# Side-chain replacements in a minibinder for a YlbF family regulator

The target is a YlbF family regulator from a Syntrophomonadaceae bacterium.

Target sequence: MERDAIISLAFALGGHIAESEELKKFKAKRDAAMNDPAAFELISKFEEVRNKAVEQMQAGEELSEEQQNELHAIEDAMYASPVVMDMVNAQEKFNNMMSAIYYAIDQAVNGGSGCEGGCGSCGSGCC

Starting binder: QDRFRQSLEDNIELVRYMLNSVRKKARESKGSEEERREIRAEKKRVLRLGKMFILMISVFFFNQ

Here is the predicted structure of the unmutated complex.
């Protein structure tokens, strides 16, 4: 198959992904979360505290027990929010679909299994 | 794309840092069954937090 034909199939796949139930549901749940003041505040606070912790770690600074407890508390609040969790669960389902797509492509390109003995002479024992 | 990968790498380092904190508590523990259960639960919470980081990073960058 010519390169241009392969690229055309990739665009067709992208179009189907863009129309998938998984992506449509995620976009709907994301919009609901962004329009819910309590959910939006939790998401915003989570990102703020996480970004601060990353900056401190990269600067060689120690994270306080208070900062670590704050991350856990915000996470607990997010898990308790149906609006946030609907968005998070929808994102996870989309990620799972994308992983399955990547796996299918990888299997087709690499002979159907990473456990075949061709790549590293692993034989029947790689799986 | 590069910002997304960097965010994931930063997340892995933060989770690893927090897991090291749990390991430190485990070394300082008296080893009672209650303390072991609490340390195991804390480890599970840190790993769950790492999953939440990945998902929220995905939410953030997908919107761009």
């Amino acid at each position: 198959m010519e390169r241009d034909a392969i690229i055309s199939l990739a665009f067709a796949l992208g179009g189907h992904i863009a129309e998938s139930e998984e992506l449509k549901k995620f976009k709907a749940k994301r919009d609901a979360a962004m329009n819910d003041p309590a959910a939006f505040e939790l998401i915003s606070k989570f990102e703020e505290v996480r970004n601060k912790a990353v900056e401190q770690m990269q600067a060689g600074e120690e994270l306080s027990e208070e900062q670590q407890n704050e991350l856990h508390a915000i996470e607990d609040a997010m898990y308790a929010s149906p609006v946030v969790m609907d968005m998070v669960n929808a994102q996870e389902k989309f990620n799972n679909m994308m992983s399955a797509i990547y796996y299918a492509i990888d299997q087709a390109v690499n002979g159907g299994s990473g456990c075949e003995g061709g790549c590293g002479s692993c034989g029947s024992g790689c799986c | 794309q590069d910002r997304f990968r960097q965010s994931l790498e930063d997340n892995i380092e933060l989770v690893r840092y927090m897991l090291n904190s749990v390991r430190k508590k485990a070394r300082e523990s008296k080893g009672s069954e209650e303390e072991r259960r609490e340390i195991r639960a804390e480890k599970k919470r840190v790993l769950r937090l790492g999953k939440m980081f990945i998902l929220m990073i995905s939410v953030f960058f997908f919107n761009q």

Every structure and outcome here is a computed prediction, not a measurement.

## F53L/V59I

Does F53L/V59I exceed, match or fall short of the starting design's binding?

Result: It is predicted to exceed it, and becomes the parent.

Both replacements sit on the binder's second helix. L53 stays against target F46 and R50 but lets go of L71. I59 keeps target F26, M87 and Q91 and reaches V88, though a backbone hydrogen bond to Q91 disappears. Isoleucine may fill this greasy patch better, but either replacement could supply the gain.

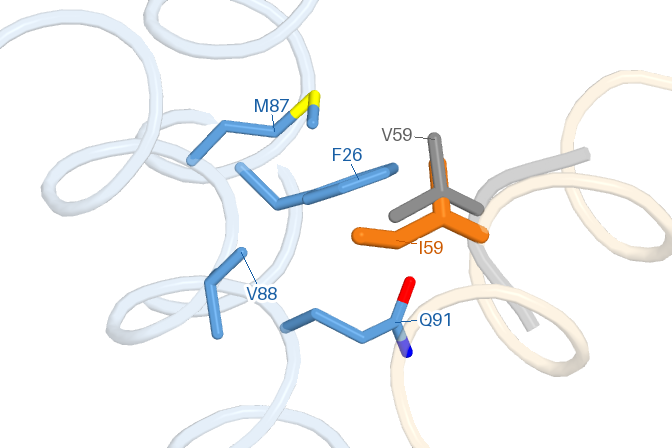
V59I beside target F26, M87, V88 and Q91, with the old side chain gray, the new one orange and target residues blue. Here and below, any dashes link polar atoms that lie close in one sampled model; the text counts only contacts that most of the models share.

## L53T/L55R/I59Y

Would L53T/L55R/I59Y improve the binder?

Result: Probably not; it looks much worse.

T53 still meets target F46 and R50. R55 leaves target E92 and hydrogen-bonds to Y79 and Q91. Y59 abandons target F26, V88 and Q91 for R30, M34 and I43, suggesting that its ring fits poorly where isoleucine sat.

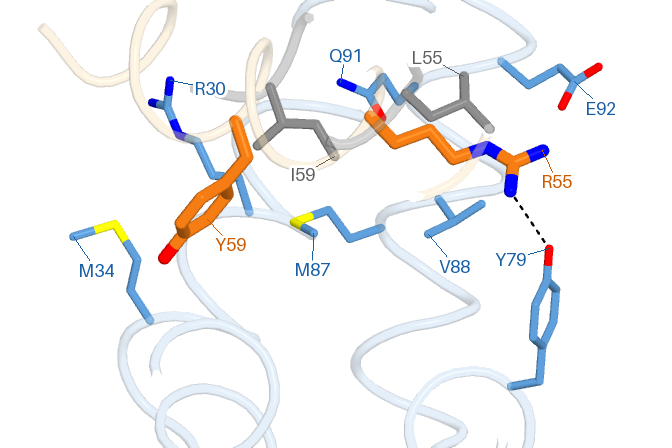
I59Y and L55R with target R30, M34, Y79, M87, V88, Q91 and E92.

## N11Y

Does N11Y strengthen binding?

Result: No, predicted binding is far weaker.

On the first helix, Y11 preserves asparagine's hydrogen bond to target R50 and also leans on R50 and V54. Binder S7, however, loses its backbone hydrogen bond to R50. The bulky ring may disturb how this helix sits.

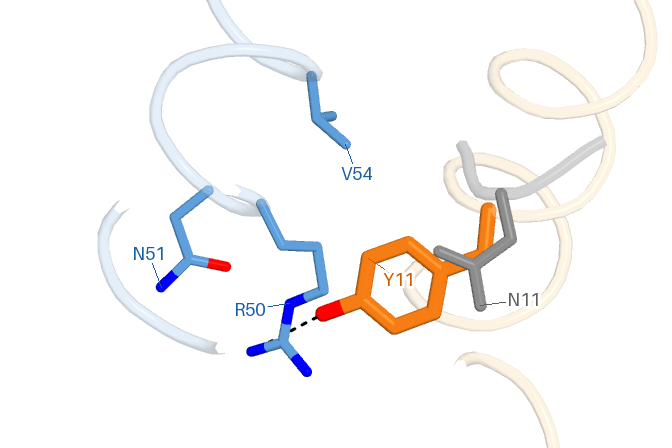
N11Y near target R50, N51 and V54.

## E13A/L49T

Does E13A/L49T loosen the binder's hold?

Result: Yes, the modelled hold is greatly reduced.

On the first helix, A13 rests against target M57, which glutamate only grazed. On the second, T49 keeps target L71 and a hydrogen bond to E75 but loses F46. Small, polar threonine plausibly leaves a hydrophobic space underfilled, though it is not tested alone.

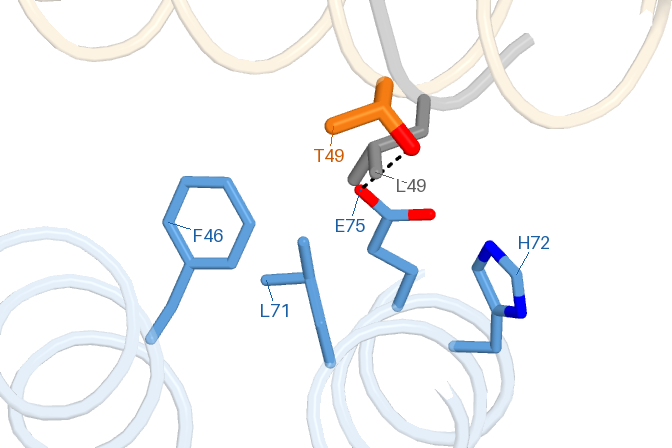
L49T among target F46, L71, H72 and E75.

## Y17I/L53R/S58D

Does Y17I/L53R/S58D leave binding better or worse?

Result: Far worse, by prediction.

The candidate has no reliable placement, so its contacts are unknown. In the parent, Y17 hydrogen-bonds to target E62 and the L63 backbone, which isoleucine's side chain cannot do. The other replacements introduce charges where L53 met target F46 and R50, and S58 met Q91. Any of these could hurt.

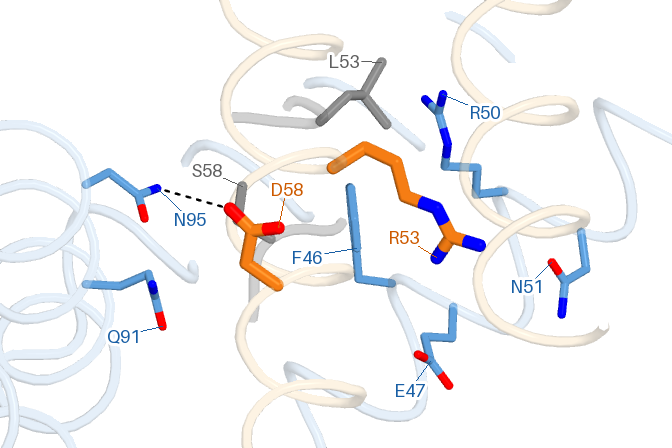
L53R and S58D with target F46, E47, R50, N51, Q91 and N95.

## N11W/M52Y/S58N

How would binding shift with N11W/M52Y/S58N?

Result: It would likely weaken sharply.

No dependable bound arrangement emerges. The parent's flexible M52 nestles among target F46, E75, M78, Y79 and V88, where a rigid ring may not fit. N11W again puts bulk beside target R50, while S58N changes a neighbour of target Q91.

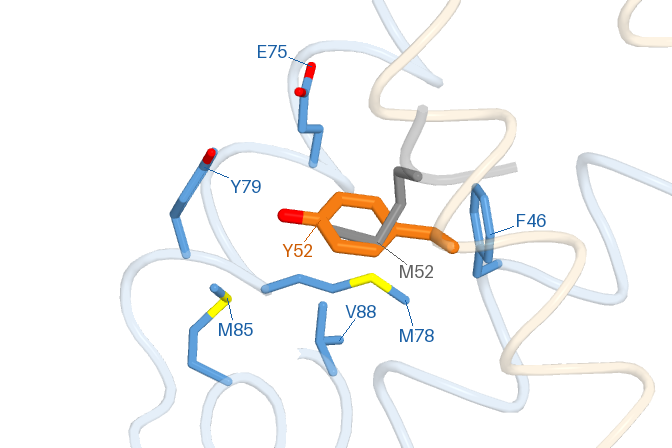
M52Y amid target F46, E75, M78, Y79, M85 and V88.

## E13H/L53H

Does E13H/L53H exceed, match or fall short of the parent?

Result: It is predicted to fall far short.

H13 meets target M57, and H53 retains F46 and R50. However, binder N11 loses its hydrogen bond to target R50, and binder L49 loses packing against F46 and E75. A polar ring at 53 may unsettle its hydrophobic surroundings.

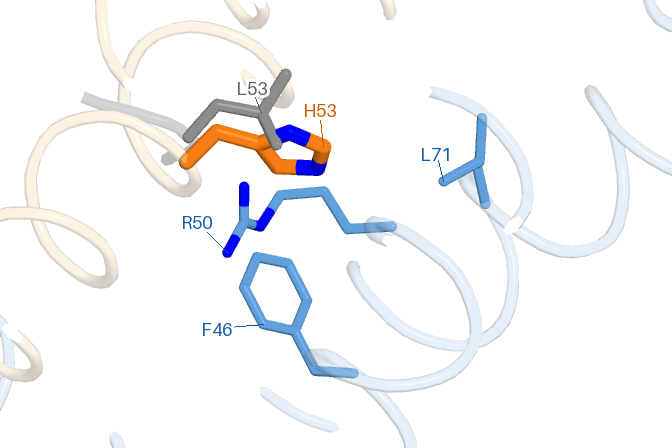
L53H beside target F46, R50 and L71.

## F60L

Would F60L make the binder better?

Result: Probably, yes, and this candidate becomes the parent.

Near the end of the second helix, F60 has no lasting target contact, whereas L60 settles against target E47. The smaller side chain may fit more easily along glutamate's carbon stem.

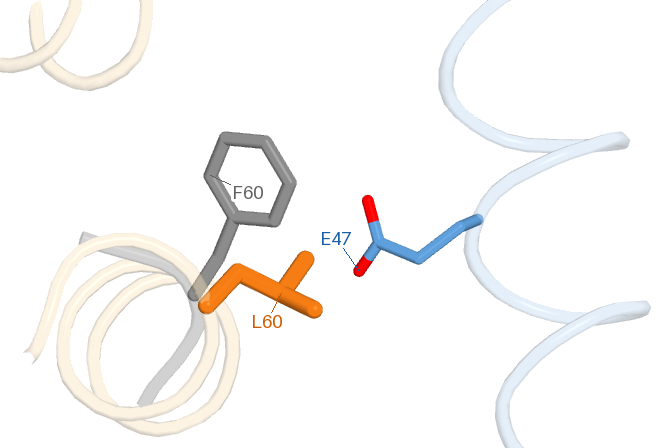
F60L next to target E47.

## D2E/L55I/M56I

Does D2E/L55I/M56I strengthen binding?

Result: No, predicted binding stays about the same, so the parent stays.

Position 2 still has no stable target partner, and I55 meets target V88 and E92 as leucine does. The shorter I56 keeps target F46, trading I43, M78 and M87 for E47. These conservative replacements appear tolerated together.

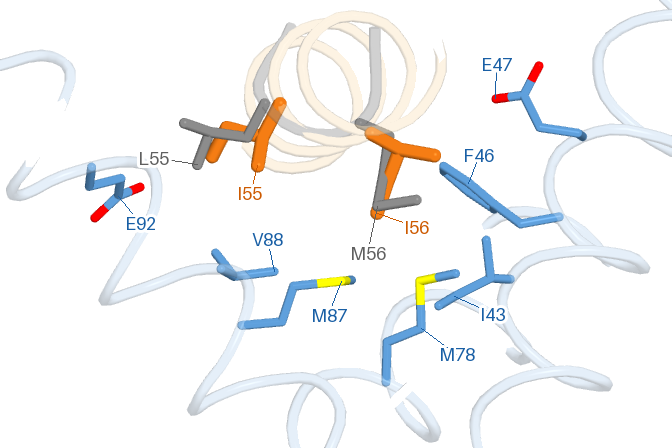
M56I and L55I with target I43, F46, E47, M78, M87, V88 and E92.

## S21Q/N63D

Does S21Q/N63D reduce the binder's grip?

Result: No, the computed grip is essentially unaffected, and the parent is kept.

In the binder's tail, negatively charged D63 turns a glancing contact with target R30 into a salt bridge. On the first helix, Q21 loses serine's faint contact with target Q68, and binder K25 loses its salt bridge to target E65. Gain and loss may cancel.

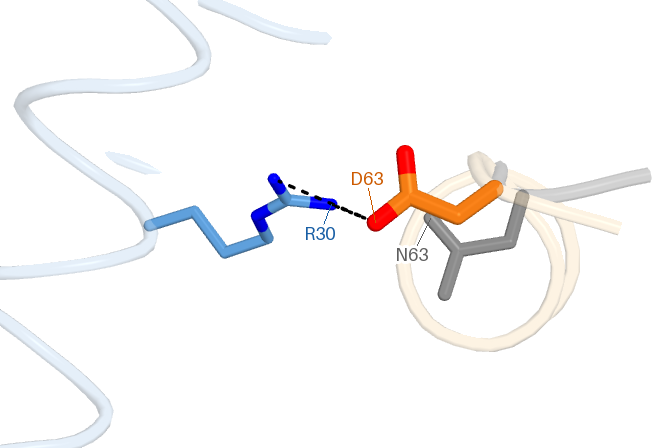
N63D beside target R30.

## L55F/F62W

Is binding better or worse with L55F/F62W?

Result: It is predicted to be worse.

F55 keeps target V88 and E92, but binder K51 loses its salt bridge to E92. Late in the second helix, W62 retains target L23, F26 and F94, drops K27 and adds a backbone hydrogen bond to R30. Either enlargement may crowd the interface.

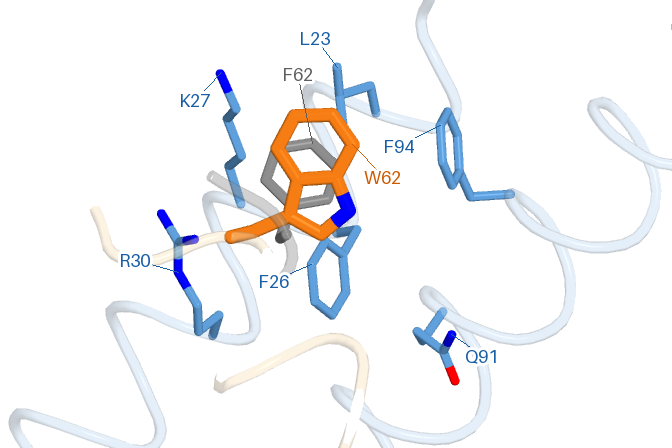
F62W with target L23, F26, K27, R30, Q91 and F94.

## R45T

How would binding respond to R45T?

Result: It would likely weaken a great deal.

Both side chains touch target H72 from the second helix, so the contacts do not explain the drop. Losing positive charge near target D76, this arginine's salt-bridge partner in the starting design, is one possibility.

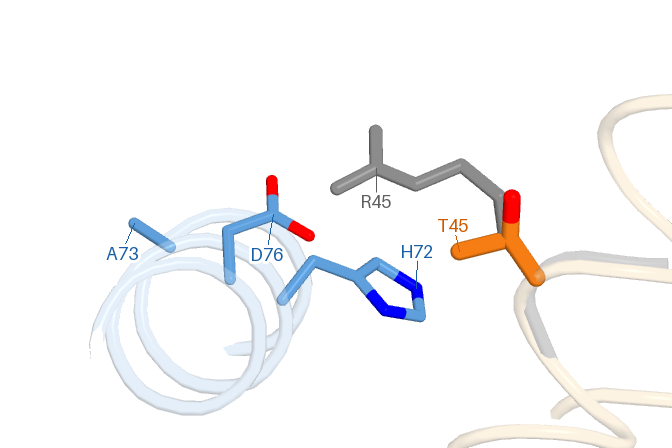
R45T near target H72, A73 and D76.

## S58Q

Does S58Q exceed, match or fall short of the parent?

Result: It is expected to match it, and is not carried forward here.

The longer Q58 keeps target Q91 and reaches N95 with a hydrogen bond. That bond may do little more than replace one with water.

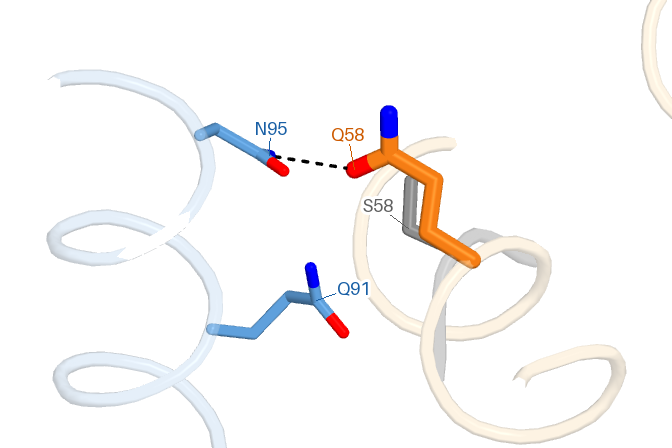
S58Q beside target Q91 and N95.

## M56I/S58Q/N63D

Would M56I/S58Q/N63D improve the binder?

Result: Probably, yes, making this the new parent.

I56 holds target F46 and M78 while releasing I43 and M87. Q58 trades target Q91 for a hydrogen bond to N95, and D63 forms a salt bridge with target R30. Each replacement has appeared in a neutral candidate, so small benefits may be adding up, with none individually responsible.

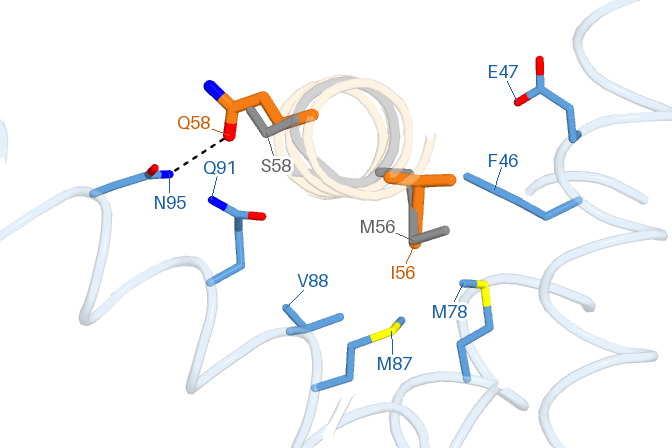
M56I and S58Q with target F46, E47, M78, M87, V88, Q91 and N95.

## Y17F/I59V/F62I

Does Y17F/I59V/F62I strengthen binding?

Result: No, modelled binding is much weaker.

F17 touches more of the target's loop but lacks the hydroxyl to bond with its L63 backbone. V59 loses target V88 and Q91, while I62 gives up L23 and F94 and picks up R30. Shrinking both side chains plausibly leaves hydrophobic surface uncovered.

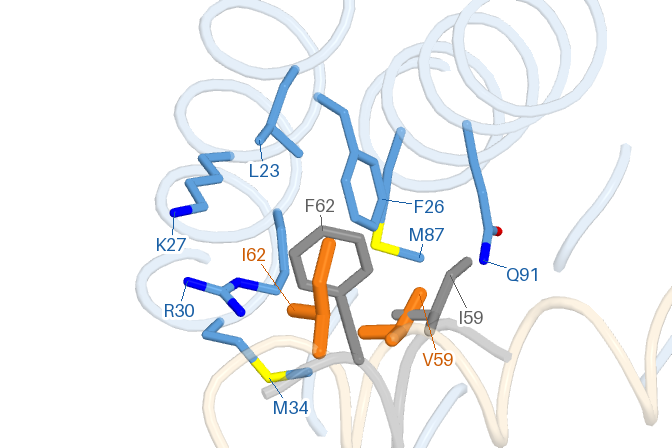
I59V and F62I with target L23, F26, K27, R30, M34, M87 and Q91.

## Y17F/L53M/F62P

Does Y17F/L53M/F62P loosen the hold?

Result: Yes, the predicted hold is reduced.

F17 again forfeits the hydrogen bond to target L63, while M53 adds target L71. Proline, a helix breaker, leaves target L23, F26 and F94 and only brushes R30. Binder S7 and N11 also lose their hydrogen bonds to target R50. The cost cannot be assigned to one replacement.

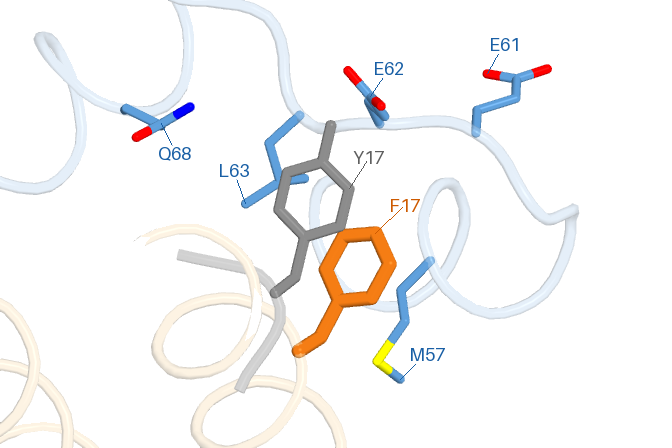
Y17F near target M57, E61, E62, L63 and Q68.

## The final design

The best design carries F53L/M56I/S58Q/V59I/F60L/N63D, and is predicted to bind far better than the start.

Final sequence: QDRFRQSLEDNIELVRYMLNSVRKKARESKGSEEERREIRAEKKRVLRLGKMLILIIQILFFDQ

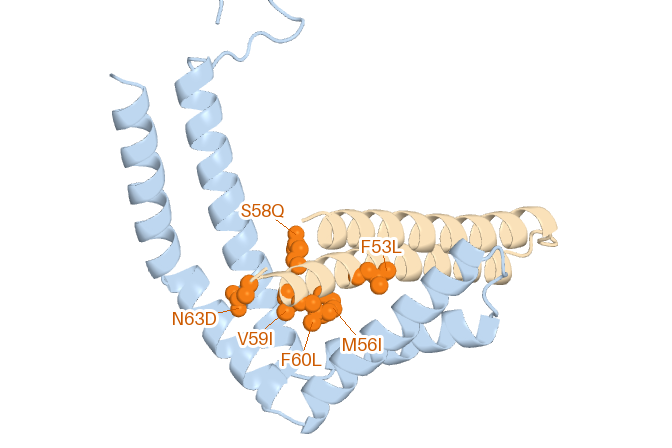
The final complex, with the target pale blue, the binder pale orange and side chains that differ from the start as orange spheres.

## What this target wants

The predictions favor medium-sized hydrophobic side chains along the binder's second helix. L49, M52, L53 and I56 gather around target F46, I59 covers target F26, M87 and V88, and L60 rests on target E47. Phenylalanine at 62 suits target L23, F26 and F94.

Around that core, they favor arginine at 45 and polar partners: binder N11 for target R50, Y17 for the target's L63 backbone, R48 for target E75 and D76, and, in combination with I56, Q58 for target N95 and D63 for target R30.

The clearest things to avoid are tyrosine at 11 and threonine at 45. Evidence from combined replacements also argues against polar residues at 49 or 53, tyrosine at 52 or 59, and replacing Y17 or F62. Extra contacts alone do not guarantee better predicted binding.